The target is a sensor histidine kinase from Actinomycetes, possibly just one domain of it: MLGLLRETGEPSVAAPQRTLSDLDELIADTRSAGTSVRSRSRGSLDTLPAVVSREGYRIVQEGLTNAARHGHGPVTVRVDVSPDGLEIELINAVARSASGGAAAPGGGRGLIGMRERVLLLGGRVTAGVDGEVWRVRVRLPIGADG

The starting binder is a 63-residue miniprotein: MRYYAEEGDEIVLDLNVDEVEEDGETYYDVYDVETENTLRMTEEQFEHFLANMSVFFPLVKED

Predicted complex (target, then binder):
């Protein structure tokens, strides 16, 4: 095995890994691309373990990307940190007017999807329909509690 | 129609979907068993909803 494989992927060595400390930038970029986003965070994001914070960022990023592909209604992102863990909610309105062209159905996102990654970290994903919105909730534990 | 997803032995999303025709248009009444809410969707909205849910859940359709 030669080091050439590492050099072909060298940008990842110097590139910053995104965490929830970058949430504001992610939301701003999503708004600039034309998606209506409301966001709220509670609790101290700086206290999150790195793996939880990186996965949390990825969850929000993937949720916002999916909302942008499949609709133009507002999406609300809530991020709550508590002693019980990190909770993320993605709340989507059902569009009432003409939507953009249909996007390809999800799936094919590599070997491990978002839900499977959440489960590997000991977390949970739930969803439901409520009023005129639908909601996905993700919980990631921060630590073991006996 | 029923769409559901499981986590271990528990059902974590459970939807009863009824196809409804009004004024020559087809709608889908999506009833969430846990929240007991119904949200009416056009066919296009329902397709988009299913696509979004599939990002998070391996949905099982039951006729």

The site spans helices and a sheet of the target. Asn66, His70, Met114 and Arg115 lie on the helical side, while the sheet presents a hairpin running from about Val125 to Val136, with Val129 and Trp134 on its contact face. The binder lays its helix across this surface and meets the hairpin with its strands and loops. All the structures and binding effects described here come from prediction, and none has been measured. Each mutant is built on the best design so far, the template, and compared with it.

With F57Q, the binder likely ranks below the starting template. Its Phe57, in the loop after the helix, lies against target Val125, Thr126 and Ala127. The mutant cannot be placed with confidence, but a flexible, polar glutamine is plausibly a poor replacement for a ring covering this strand.

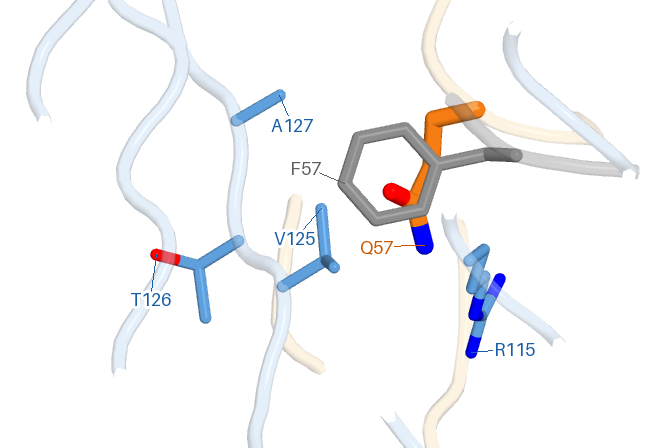
F57Q near target Val125, Thr126 and Ala127, with the old side chain in gray, the new one in orange and target residues in blue. In every panel, a dashed line is a polar contact in that particular model; the text follows the consensus of the predictions, so the two can differ.

As far as binding goes, H48N is predicted to be neutral, so the template stays. His48, on the binder helix, touches target His70 and hydrogen-bonds to its backbone. Asparagine keeps the contact but loses the bond, while binder Val12 gains packing against target Thr126 and a backbone-to-backbone hydrogen bond with Ala127. Either the lost bond is worth little or these gains offset it.

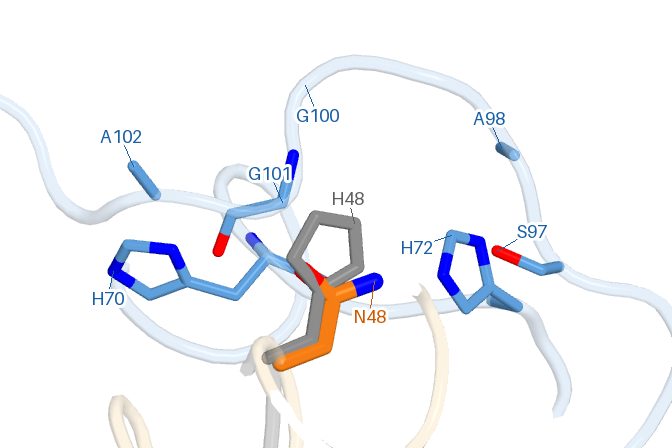
H48N beside target His70, His72 and Ser97.

With D32M introduced, the predicted affinity falls. Asp32, on the binder's third strand, rests against target Val129 and hydrogen-bonds to its backbone. No reliable pose emerges for the mutant. Methionine could offer the valine a greasy surface, but it probably cannot replace a carboxylate as a partner for the main chain.

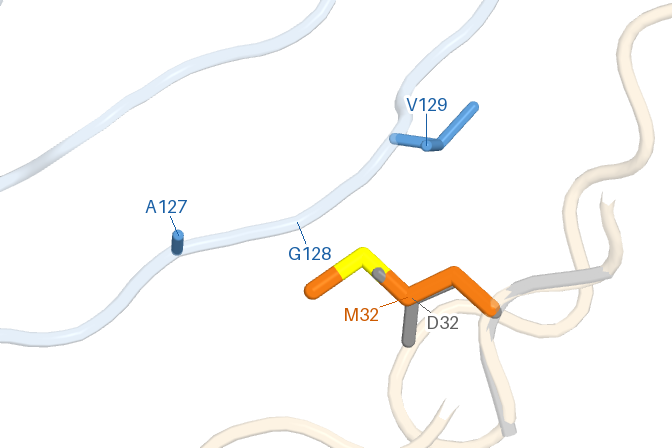
D32M laid onto the template's pose, beside target Ala127, Gly128 and Val129.

For L39K, the computed call is worse. Leu39, on the binder's fourth strand, nestles among target Val94, Val129, Glu132 and Val133. The glutamate might seem to invite a lysine, but the mutant has no well-defined binding mode, and I suspect that burying a charge among the valines costs too much.

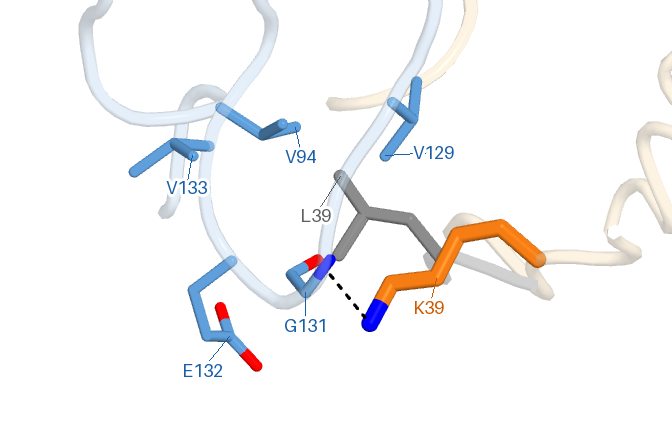
L39K among target Val94, Val129, Glu132 and Val133.

Adding V30Q/E44I/F49L should make binding weaker. Binder Val30 only grazes target Val129, as Glu44 does target Ser99 and Gly100, whereas Phe49 on the binder helix sits against target Val129 and Trp134. Losing that aromatic ring is the obvious suspect, but the mutant's placement is uncertain and the substitutions cannot be separated.

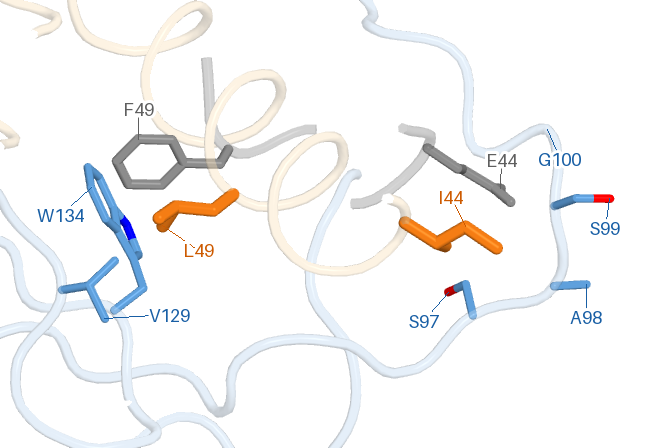
F49L and E44I with target Ser99, Gly100, Val129 and Trp134.

With L39V, the binder is expected to rank below the template. Valine is still hydrophobic, but it is shorter and branches closer to the backbone. The model gives no trustworthy contacts for it, so I can only infer that it fails to span the space between target Val94 and Val129 as leucine does.

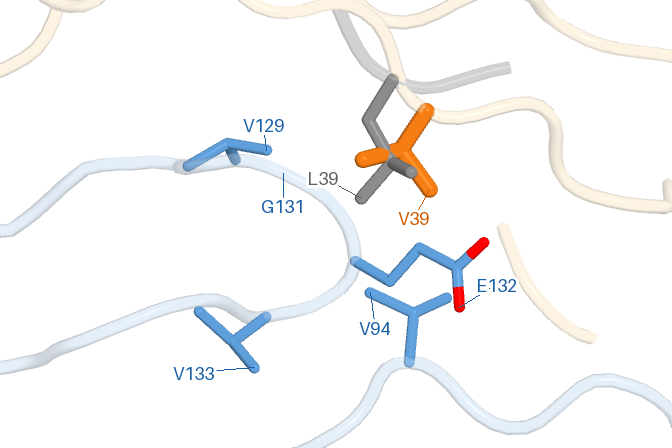
L39V with target Val94, Val129 and Val133.

For predicted binding, D32F is detrimental. A phenyl ring cannot make the aspartate's hydrogen bond to the backbone of target Val129, and the complex is again poorly defined. Taken with the methionine result, this suggests that binder position 32 needs a small polar group more than extra hydrophobic surface.

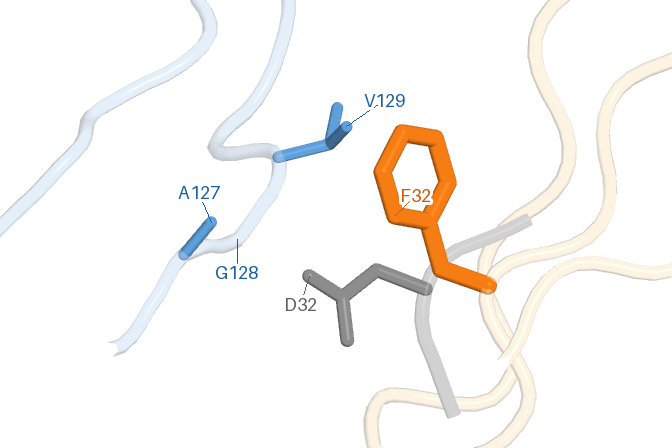
D32F next to target Ala127, Gly128 and Val129.

With L39F in place, the modelled affinity drops. Phenylalanine brings a larger, rigid side chain to the spot where leucine meets target Val94, Val129 and Val133, and no convincing pose results. Since both a smaller and a larger hydrophobe lose, shape seems to matter here as well as greasiness.

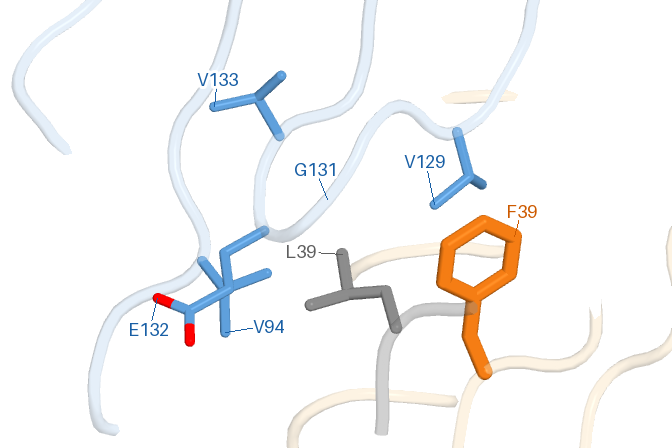
L39F amid target Val94, Val129, Glu132 and Val133.

The prediction for V12Y/L39Y/V55L comes out worse. In the template, Val12 just brushes target Val125 through Ala127, Leu39 sits among the target's valines, and Val55 on the helix leans on target Asn66. The new contacts cannot be read reliably. Tyrosine at 39 could account for the loss, given the other substitutions there, but its companions may contribute too.

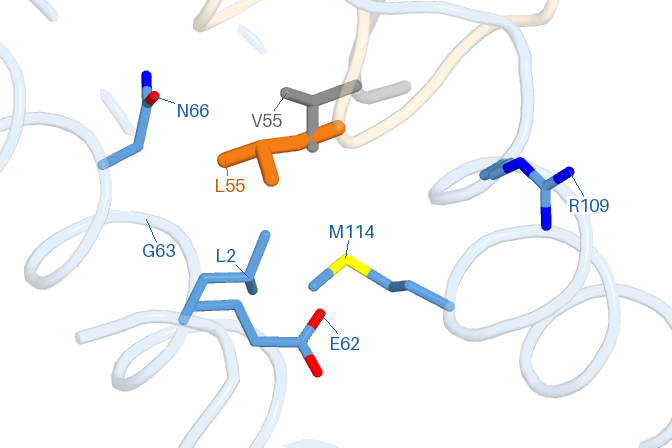
V55L near target Glu62, Asn66 and Met114.

Adding N52M should make binding much tighter. Asn52, on the binder helix, hydrogen-bonds to target Asn66 and touches Trp134. Methionine gives up the bond and packs against Gly63, Asn66 and Trp134, while binder His48 also comes into contact with that tryptophan. A glycine leaves a hollow on a helix surface, and the long, nonpolar methionine probably fills it without the cost of burying an amide. This mutant becomes the template.

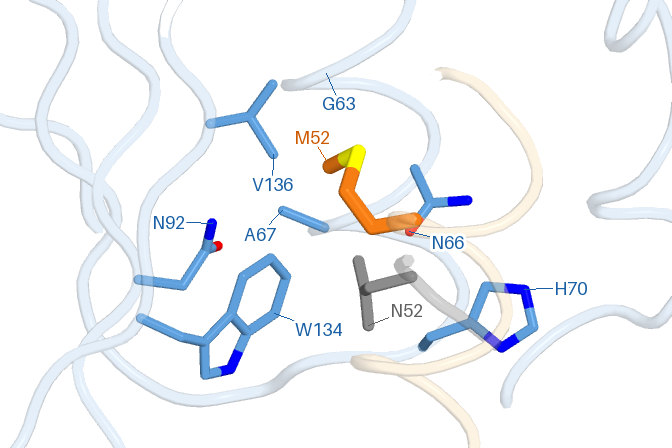
N52M with target Gly63, Asn66 and Trp134.

With L39K on this new background, the binder likely ranks far below the template. Leucine's contacts with target Val94, Val129, Glu132 and Val133 again give way to an uncertain pose. Met52 apparently does not compensate for a charge in this largely hydrophobic patch.

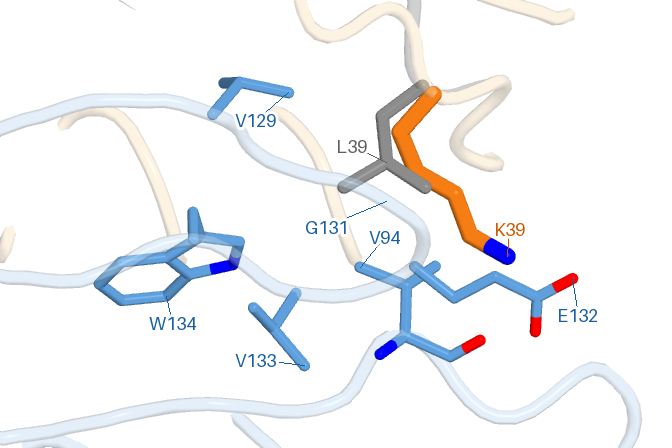
L39K superposed on the template's pose, with target Val94, Val129, Glu132 and Trp134.

Where binding is concerned, M41W is predicted to be strongly detrimental. Met41, on the binder's fourth strand, fits against target Val94 and Trp134. The mutant has no dependable geometry to inspect, but a bulky indole may simply not fit where a flexible methionine does.

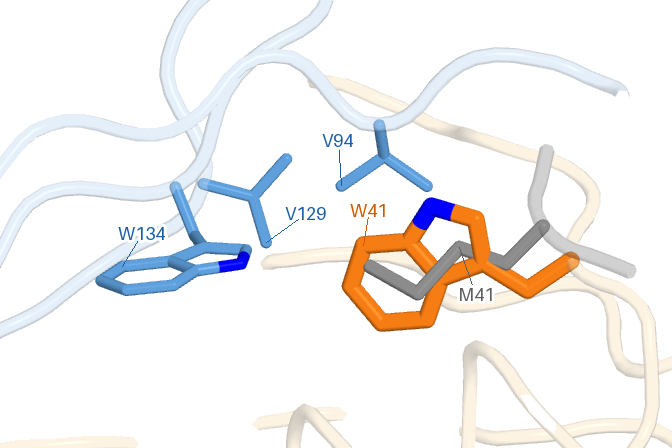
M41W beside target Val94, Val129 and Trp134.

With N37F introduced, the computed affinity falls. Binder Asn37, on the same strand, contacts target Val129 and Asp130 near the hairpin tip and hydrogen-bonds to the aspartate. Phenylalanine keeps the packing and reaches Gly131, but loses the bond. Elsewhere, binder Glu7 gains a salt bridge to target Arg115, and binder Val55 parts from target Leu111. The likeliest reading is that this exposed, acidic turn prefers a polar partner.

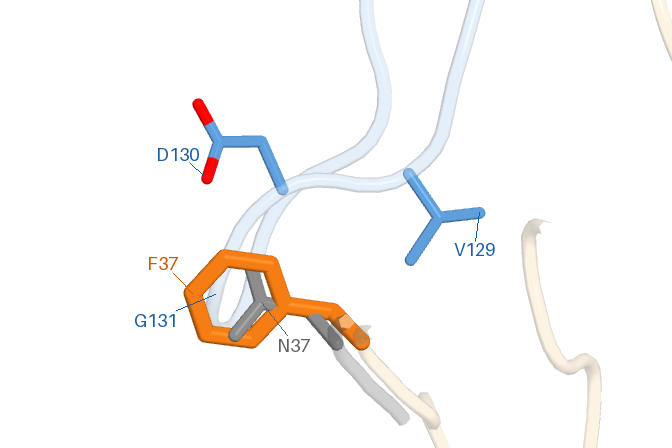
N37F at target Val129, Asp130 and Gly131.

For N37Q, the computed call is better. Glutamine keeps the hydrogen bond and packing with target Asp130 and adds a hydrogen bond to the backbone of Gly131. Neither it nor binder Phe49 now packs against target Val129, but the extra methylene seems to repay that by carrying the amide farther around the turn. Gln37 joins Met52 in the template.

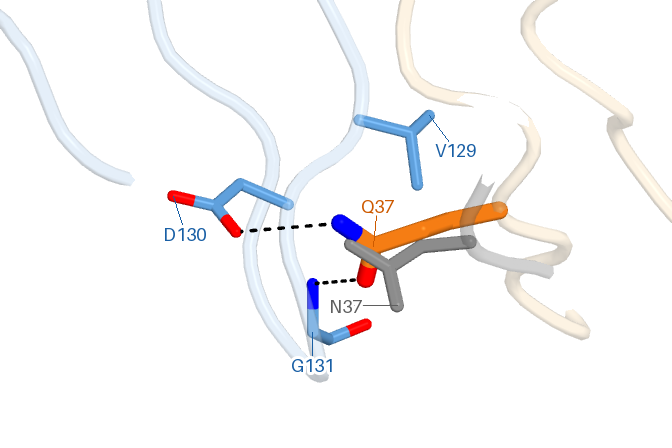
N37Q alongside target Val129, Asp130 and Gly131.

Adding Q45D/H48Y/V55I, all on the binder helix, should make binding tighter. Asp45 retains the glutamine's hydrogen bond to the backbone of target Ala95, adds one to His72, and packs against His72 and Val94. Tyr48 keeps the histidine's contacts with target Asn66, Ala67, His70 and Trp134, and extends to His72 and Asn92, hydrogen-bonding to the latter. Ile55 stays on target Met114 while trading Glu62 for Asn66.

Around them, binder Leu39 gains contact with target Trp134, while Gln37 loses its hydrogen bond to target Asp130 and Met52 its contact with target Asn66. The new polar bonds at His72 and Asn92 are an attractive explanation, though no single substitution can be credited. All three pass into the template.

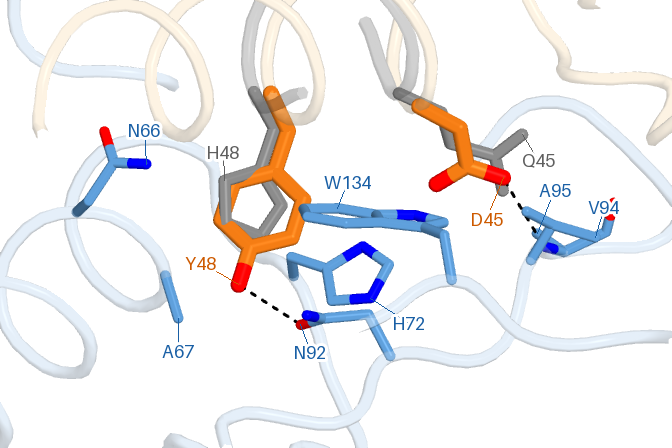
H48Y and Q45D with target His72, Asn92, Ala95 and Trp134.

With T35S/D45Q/M52F, the binder likely ranks below the template. Ser35, in a binder loop, preserves the threonine's hydrogen bond to the backbone of target Val129. Going back to Gln45 keeps the bond to target Ala95 but forfeits the one to His72, along with the Val94 contact. Phe52 retains the methionine's packing against target Gly63, Leu90 and Trp134, adds Asn66 and Val136, and makes a backbone hydrogen bond to Asn66. Binder Met53 also reaches target Val136. The losses at 45, crowding by the ring or the missing threonine methyl might outweigh these gains, but the contacts do not settle which.

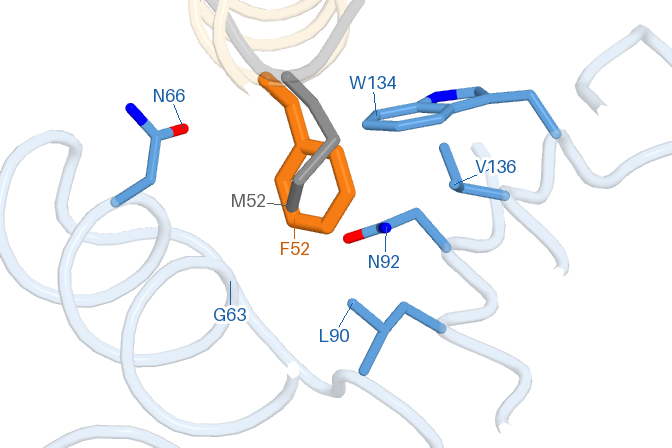
M52F among target Gly63, Asn66, Leu90, Trp134 and Val136.

The best design therefore carries N37Q/Q45D/H48Y/N52M/V55I, has a confidently modelled interface, and is predicted to bind far better than the starting one: MRYYAEEGDEIVLDLNVDEVEEDGETYYDVYDVETEQTLRMTEEDFEYFLAMMSIFFPLVKED

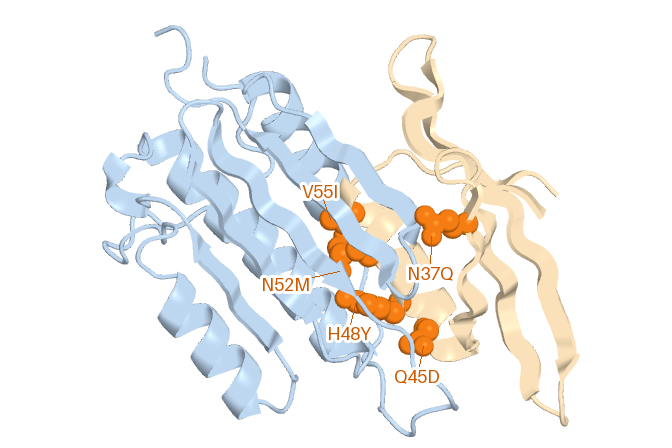
The whole final complex, with the target in pale blue, the binder in pale orange and the side chains that differ from the start as orange spheres.

What the predictions favor against this target is a closely fitted hydrophobic core around its Trp134, supplied by binder Leu39, Met41, Tyr48, Phe49, Met52 and Met53. The clearest single gain comes from methionine at 52, a flexible nonpolar chain that reaches target Gly63. Position 39 prefers leucine to the smaller, aromatic and charged alternatives tried, and 41 prefers methionine to tryptophan. Farther along, binder Phe57 is best left covering the target strand from Val125 to Ala127. Its neighbor Phe56 is surrounded by hydrophobic target residues, though it is never varied.

At the rim, the predictions favor polar side chains of the right length. Binder Asp32 and Thr35 hold the backbone of target Val129, and binder Gln37 reaches the backbone of target Gly131. Binder Asp45 and Tyr48 bond to target His72 and Asn92, respectively, and are supported as a set with Ile55. The things to avoid are hydrophobes in place of the hydrogen-bonding groups at 32 and 37, lysine at 39, and large rings at 39 or 41.